# Designing a nanobody against a bacterial AraC family transcriptional regulator

The target, an AraC family transcriptional regulator: MSDITSSSLDESFIQKTIKTVEEHIENPQFSVEELSSIIGMSRSNLYNKLMSITGSSPSEFIRIIRLKKSLKLLEKTQMTVAEVAYKVGFNTPKIFTHYFKEEYKMTPTEYRKQKEQSPQS

The starting nanobody, numbered sequentially rather than by an antibody scheme: QVQLVESGGGSVQPGESLRLSCQASGRTSDIFTMAWYRQAPGKQRELVARIVFDSFIRYGDSAWGRFTISRDNTRNTVYLQMTSLNVEDTAVYYCNGQKRPSVNPNELENYWGRGTQVTVSS

All structures and binding effects here come from computation, not from experiment.

## 1. R50->L/R100->V

What happens when two binder arginines turn hydrophobic, with R50->L in CDR2 and R100->V in CDR3? Predicted binding is reduced. L50 rests against the target's T54, which R50 only grazed, but V100 cannot replace arginine's salt bridge to target D10 or its hydrogen bond to target S52. The binder shifts, forming some new contacts while its F53 leaves target D10 and E11 and its R58 loses a salt bridge to target E103. The lost charge pairs may outweigh the gains, though neither edit is tested alone.

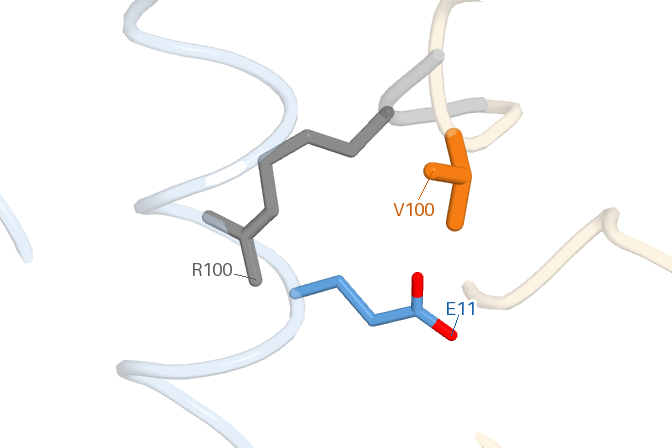
R100->V near target E11, with the old binder laid onto the new pose, the old side chain in gray, the new one in orange and target residues in blue. In every panel, a dashed line is a polar contact in that particular model; a bond that most other predictions lack is treated as absent in the text.

## 2. V103->T

Does it matter if V103->T puts a hydroxyl in place of a methyl in CDR3? Predicted binding is essentially unchanged. The valine only brushed target S6, and threonine finds no lasting partner, so there is probably little at stake here. A new hydrogen bond from binder D30 to target T5 brings no clear benefit, and the starting design remains the running best.

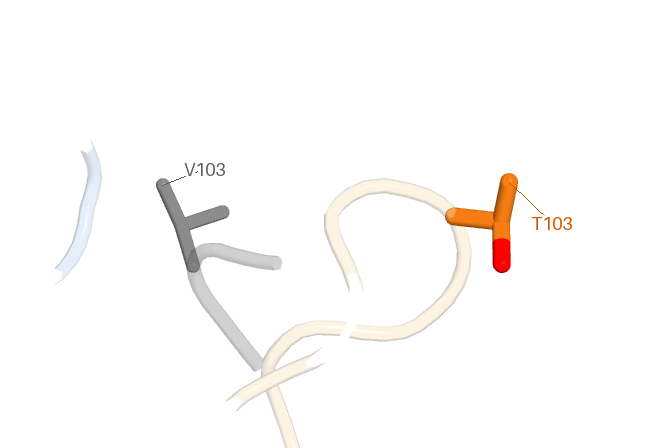
V103->T, with the old binder laid onto the new pose and no target residue near enough to draw.

## 3. R50->Y/S55->A/F56->M

How does CDR2 respond to R50->Y/S55->A/F56->M? This is a much poorer predicted binder, and it cannot be placed reliably on the target. Binder R50 and S55 made only glancing contacts, whereas F56 lay against target T54, S56, F61 and I64. Trading that flat ring for a flexible methionine is a plausible cause, but the other two edits may contribute.

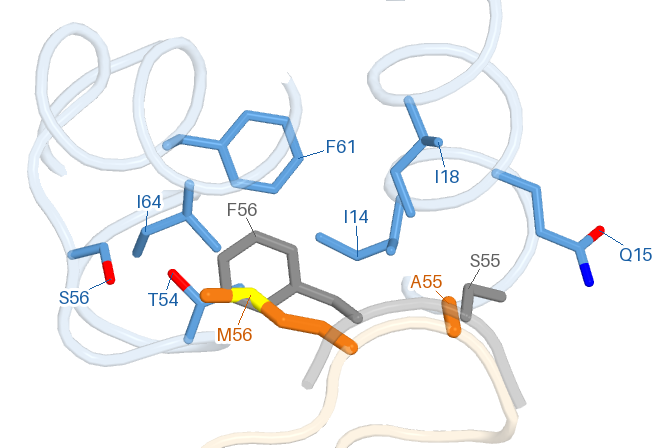
F56->M and S55->A, with target I14, Q15, I18, T54, S56, F61 and I64.

## 4. D30->E/S55->K/S102->D

And if each CDR receives a different charged side chain, through D30->E/S55->K/S102->D? The predicted effect is negative. All three original residues sat at the fringe of contact: D30 by target S7, S102 by target S6, and S55 by target I14, I18 and K68. A lysine at 55 might be unwelcome beside two isoleucines and another positive charge, but with no dependable model of the complex, that is conjecture.

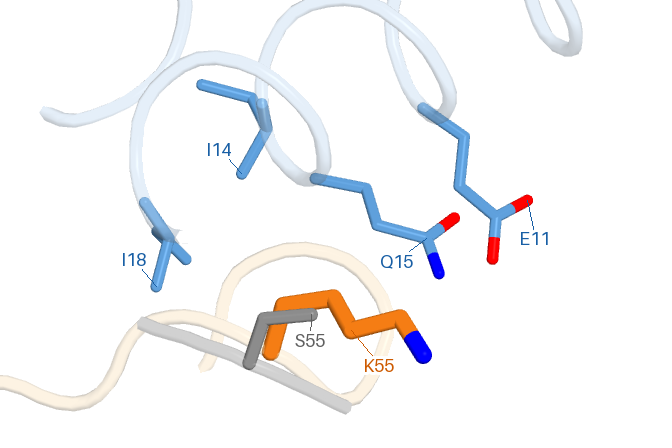
S55->K, with target E11, I14, Q15 and I18.

## 5. T33->F/I57->Y/R58->S

What comes of T33->F/I57->Y/R58->S, which adds rings in CDR1 and CDR2 and shortens an arginine? Predicted binding is sharply reduced, and no convincing arrangement emerges. Binder R58 did three jobs, hydrogen bonding to target S56, leaning on I64 and pairing with E103. Serine has neither its reach nor its charge. The new rings, where the binder only skimmed target I53 and I64, could also crowd the interface.

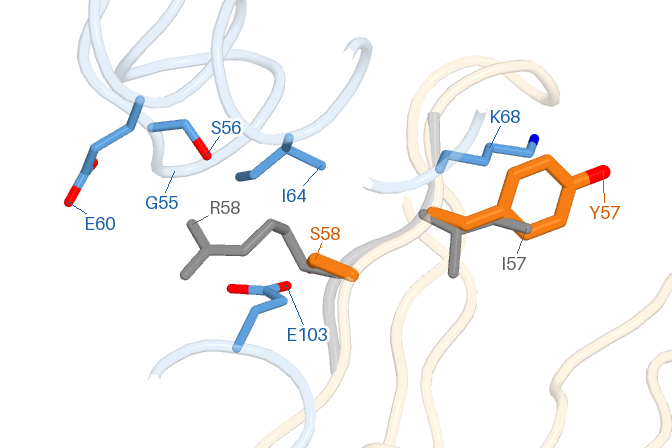
R58->S and I57->Y laid onto the earlier pose, with target G55, S56, E60, I64, K68 and E103.

## 6. T33->S

What does removing one methyl from CDR1 do, as in T33->S? Predicted binding stays about level. The threonine's faint contact with target I53 disappears, as does the salt bridge from binder R58 to target E103. Apparently neither is indispensable, which suggests that losing this bridge does not by itself explain trials 1 and 5. The edit is not kept.

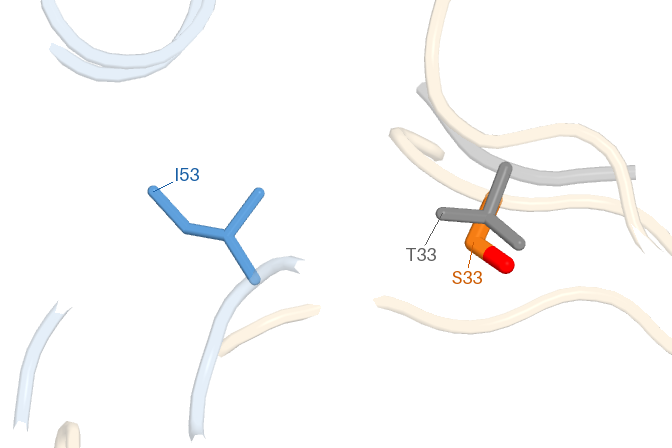
T33->S beside target I53.

## 7. F53->L/S55->I/R58->F

Suppose CDR2 takes three new hydrophobic side chains, F53->L/S55->I/R58->F: how does it fare? The predicted effect is strongly negative, leaving the binder's position uncertain. Binder F53 lay along D10, E11 and I14 in a target helix, and leucine offers a smaller, less flat surface. Phenylalanine at 58 also gives up arginine's polar contacts, while isoleucine adds bulk at 55. Any of these could be responsible.

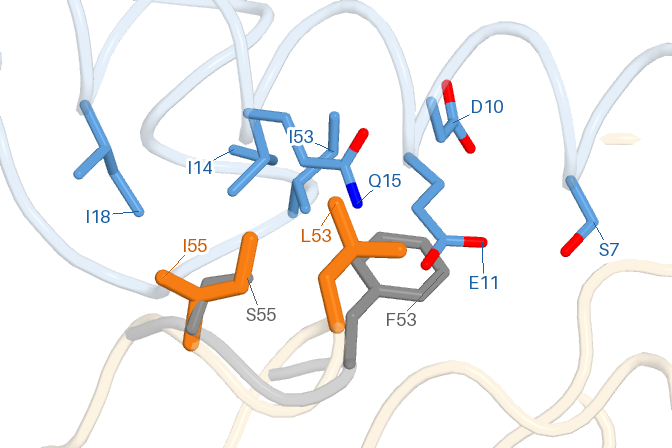
F53->L and S55->I laid onto the earlier pose, with target S7, D10, E11, I14, Q15, I18 and I53.

## 8. T33->Y/S55->F

What if two small binder residues become aromatic, with T33->Y/S55->F? The result is a far poorer predicted binder, without a trustworthy bound structure. T33 was in marginal contact with target I53, and S55 with target I14, I18 and K68. Light contact need not mean spare room, and one or both rings may be too large.

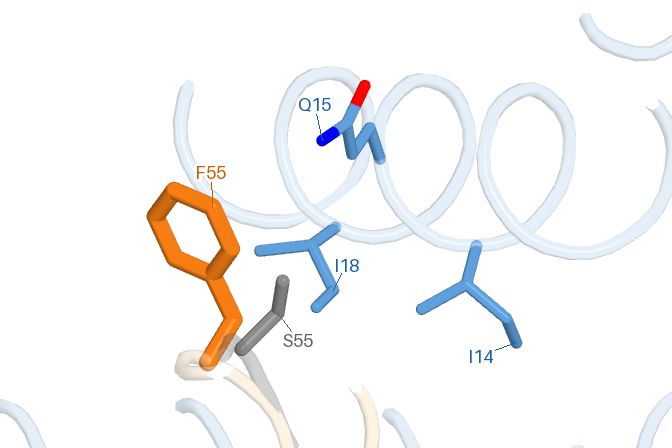
S55->F laid onto the earlier pose, with target I14, Q15 and I18.

## 9. F53->K

Target D10 and E11 are acidic, so what does F53->K in CDR2 do? Predicted binding is greatly reduced, and the model no longer settles on a placement. This single edit shows that position 53 matters. The ring probably covers the carbon portions of D10 and E11, along with target I14, in a way that a thin, charged lysine cannot. The starting design is still the running best.

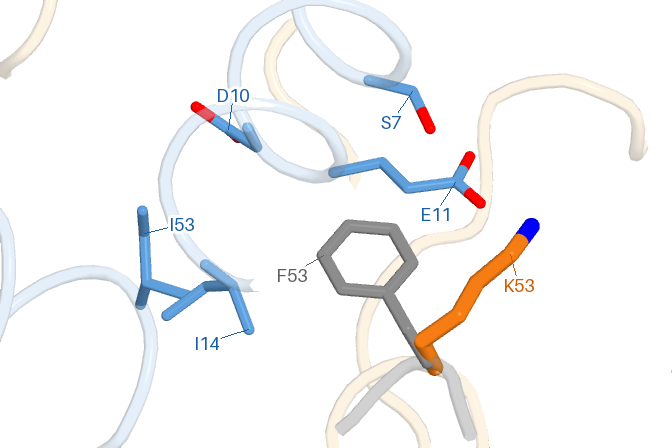
F53->K, with target S7, D10, E11, I14 and I53.

## 10. F32->I/F56->W

How about shrinking a phenylalanine in CDR1 and enlarging one in CDR2, with F32->I/F56->W? Predicted binding is improved. W56 keeps contact with target T54, F61 and I64, leaves S56, and reaches I18 and I65. The larger ring seems to fill this mostly hydrophobic patch more completely. Binder residue 32 moves from target I53 to D10, so the credit cannot be divided.

Elsewhere, framework W64 meets target Y104 and Y111, and CDR3's L108 meets target S52, while binder R58 and R100 lose their hydrogen bonds to target serines. Both edits enter the running best.

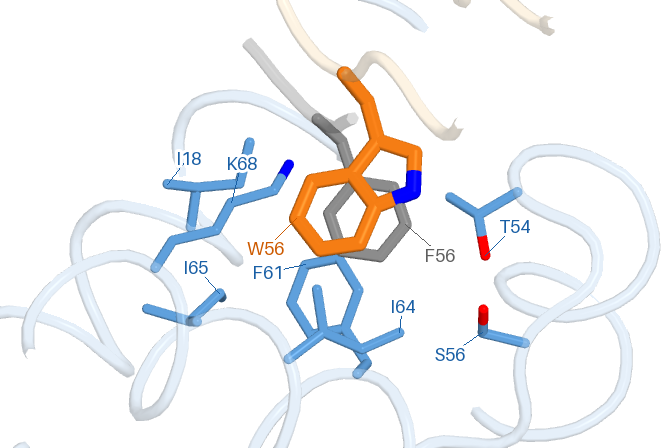
F56->W, with target I18, T54, S56, F61, I64, I65 and K68.

## 11. F53->W

What does the same enlargement do three residues away, with F53->W? Its predicted effect is strongly negative, and the bound geometry becomes unreliable. In the running best, F53 fits against target S7, D10, E11 and I14. Since lysine and tryptophan each fare badly here, the site seems to select for phenylalanine's size and shape, and aromatic character alone is not enough.

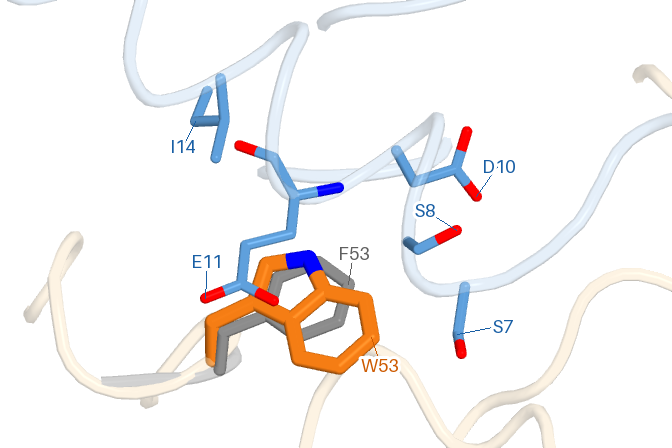
F53->W, with target S7, S8, D10, E11 and I14.

## 12. D54->N/S55->L/S102->R

Where does D54->N/S55->L/S102->R take the design? It gives a better predicted binder. L55 settles against target I14 and Q15, which serine had scarcely reached. Positions 54 and 102 have no persistent target contact before or after, although both edits make the binder more positive, which might suit the acidic target helix.

Leucine is the visible gain, but it is not isolated. Alanine, lysine, isoleucine and phenylalanine at 55 all came with other edits on an earlier design, so they offer no clean comparison. All three edits join the running best.

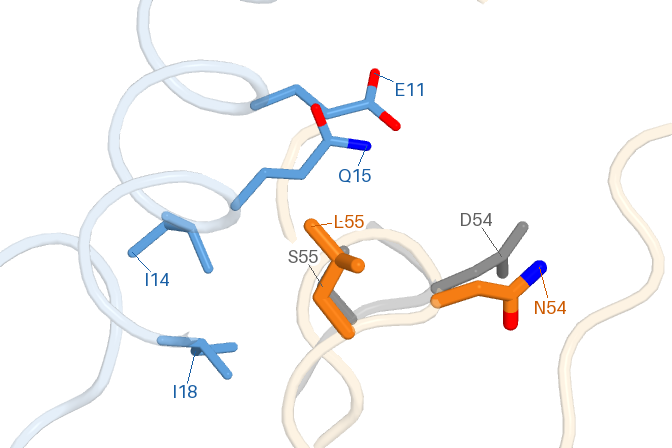
S55->L and D54->N, with target E11, I14, Q15 and I18.

## 13. F53->L/W56->M/R100->I

What follows when F53->L/W56->M/R100->I makes three binder positions aliphatic? Predicted binding is heavily reduced, with no credible model of the complex. The edits remove the ring against target D10 and E11, the tryptophan spanning the patch around target F61, and the salt bridge to target D10. Hydrophobicity alone seems a poor substitute for shape and charge, though the individual costs are unknown.

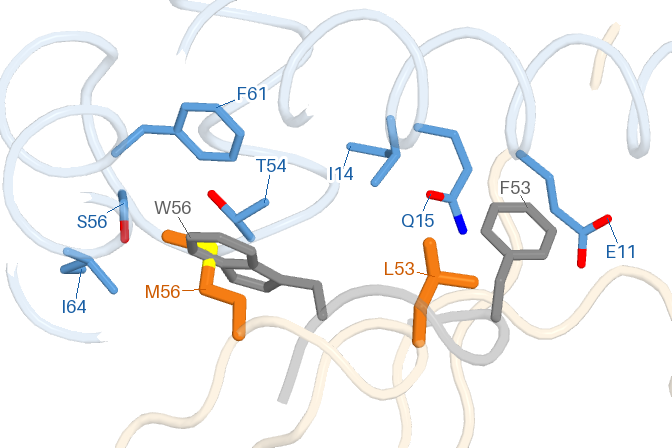
W56->M and F53->L, with target E11, I14, Q15, T54, S56, F61 and I64.

## 14. R100->Y/L108->S

How does CDR3 take R100->Y/L108->S? There is little change in predicted binding. Y100 exchanges the salt bridge to target D10 for a hydrogen bond and lies against target S52 and I53, while S108 lets go of S52. As the binder shifts, its L55 gains target E11 and its I32 loses target D10.

Gains and losses appear to cancel. Unlike valine or isoleucine, tyrosine can still offer D10 a polar partner, which may be why it is tolerated. Neither edit is carried forward.

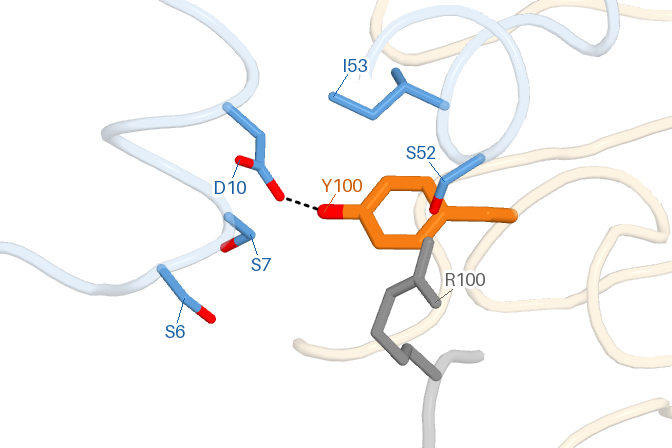
R100->Y, with the old binder laid onto the new pose and target S6, S7, D10, S52 and I53.

## 15. T33->A

What is the effect of trimming CDR1 with T33->A? The predicted effect is positive. Alanine makes no lasting contact where threonine brushed target I53, but binder R50 now hydrogen bonds to that residue's backbone. A small side chain without a hydroxyl may make way for the arginine. This would fit serine's neutral result and the poor showing of variants with rings at 33, although those were made on the starting design. The edit is kept.

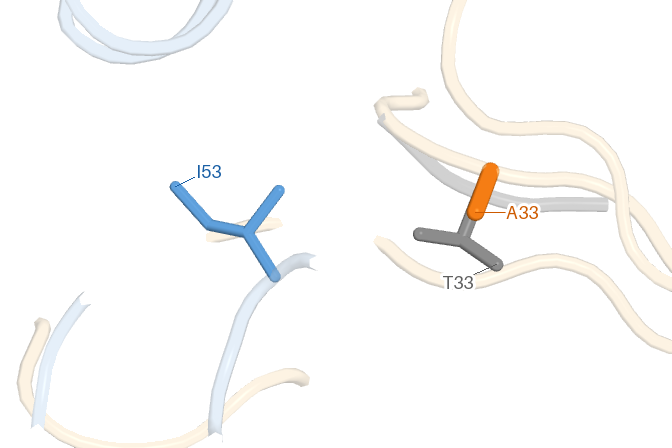
T33->A beside target I53.

## The resulting design

The best design overall carries F32->I/T33->A/D54->N/S55->L/F56->W/S102->R. It is a far better predicted binder than the start, and its interface is modelled with confidence.

Its sequence: QVQLVESGGGSVQPGESLRLSCQASGRTSDIIAMAWYRQAPGKQRELVARIVFNLWIRYGDSAWGRFTISRDNTRNTVYLQMTSLNVEDTAVYYCNGQKRPRVNPNELENYWGRGTQVTVSS

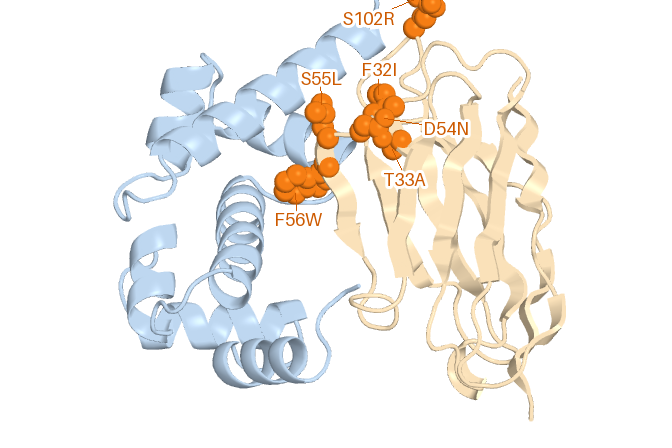
The whole final complex, with the target in pale blue, the binder in pale orange and side chains that differ from the start as orange spheres.

## What this target wants

The predictions favor an interface centered on CDR2. They call for phenylalanine at binder position 53, against target S7, D10 and E11. They also favor tryptophan at 56, among target I18, T54, F61, I64 and I65, and leucine at 55, against target I14 and Q15, though both arrived with other edits.

Around this core, the favored design pairs binder R58 with target E103, framework D61 with target K105, and binder R100 with target D10, where tyrosine may also serve. Binder W64 lies against target L71, Y104 and Y111, and binder I32 against target D10. Alanine is favored at 33, with R50 available to bond to the target's backbone.

The predictions argue most directly against lysine or tryptophan at 53. On the weaker evidence of combined edits, they also disfavor leucine at 53, methionine at 56, rings at 33, lysine or phenylalanine at 55, removing the arginine at 58, and a purely aliphatic side chain at 100.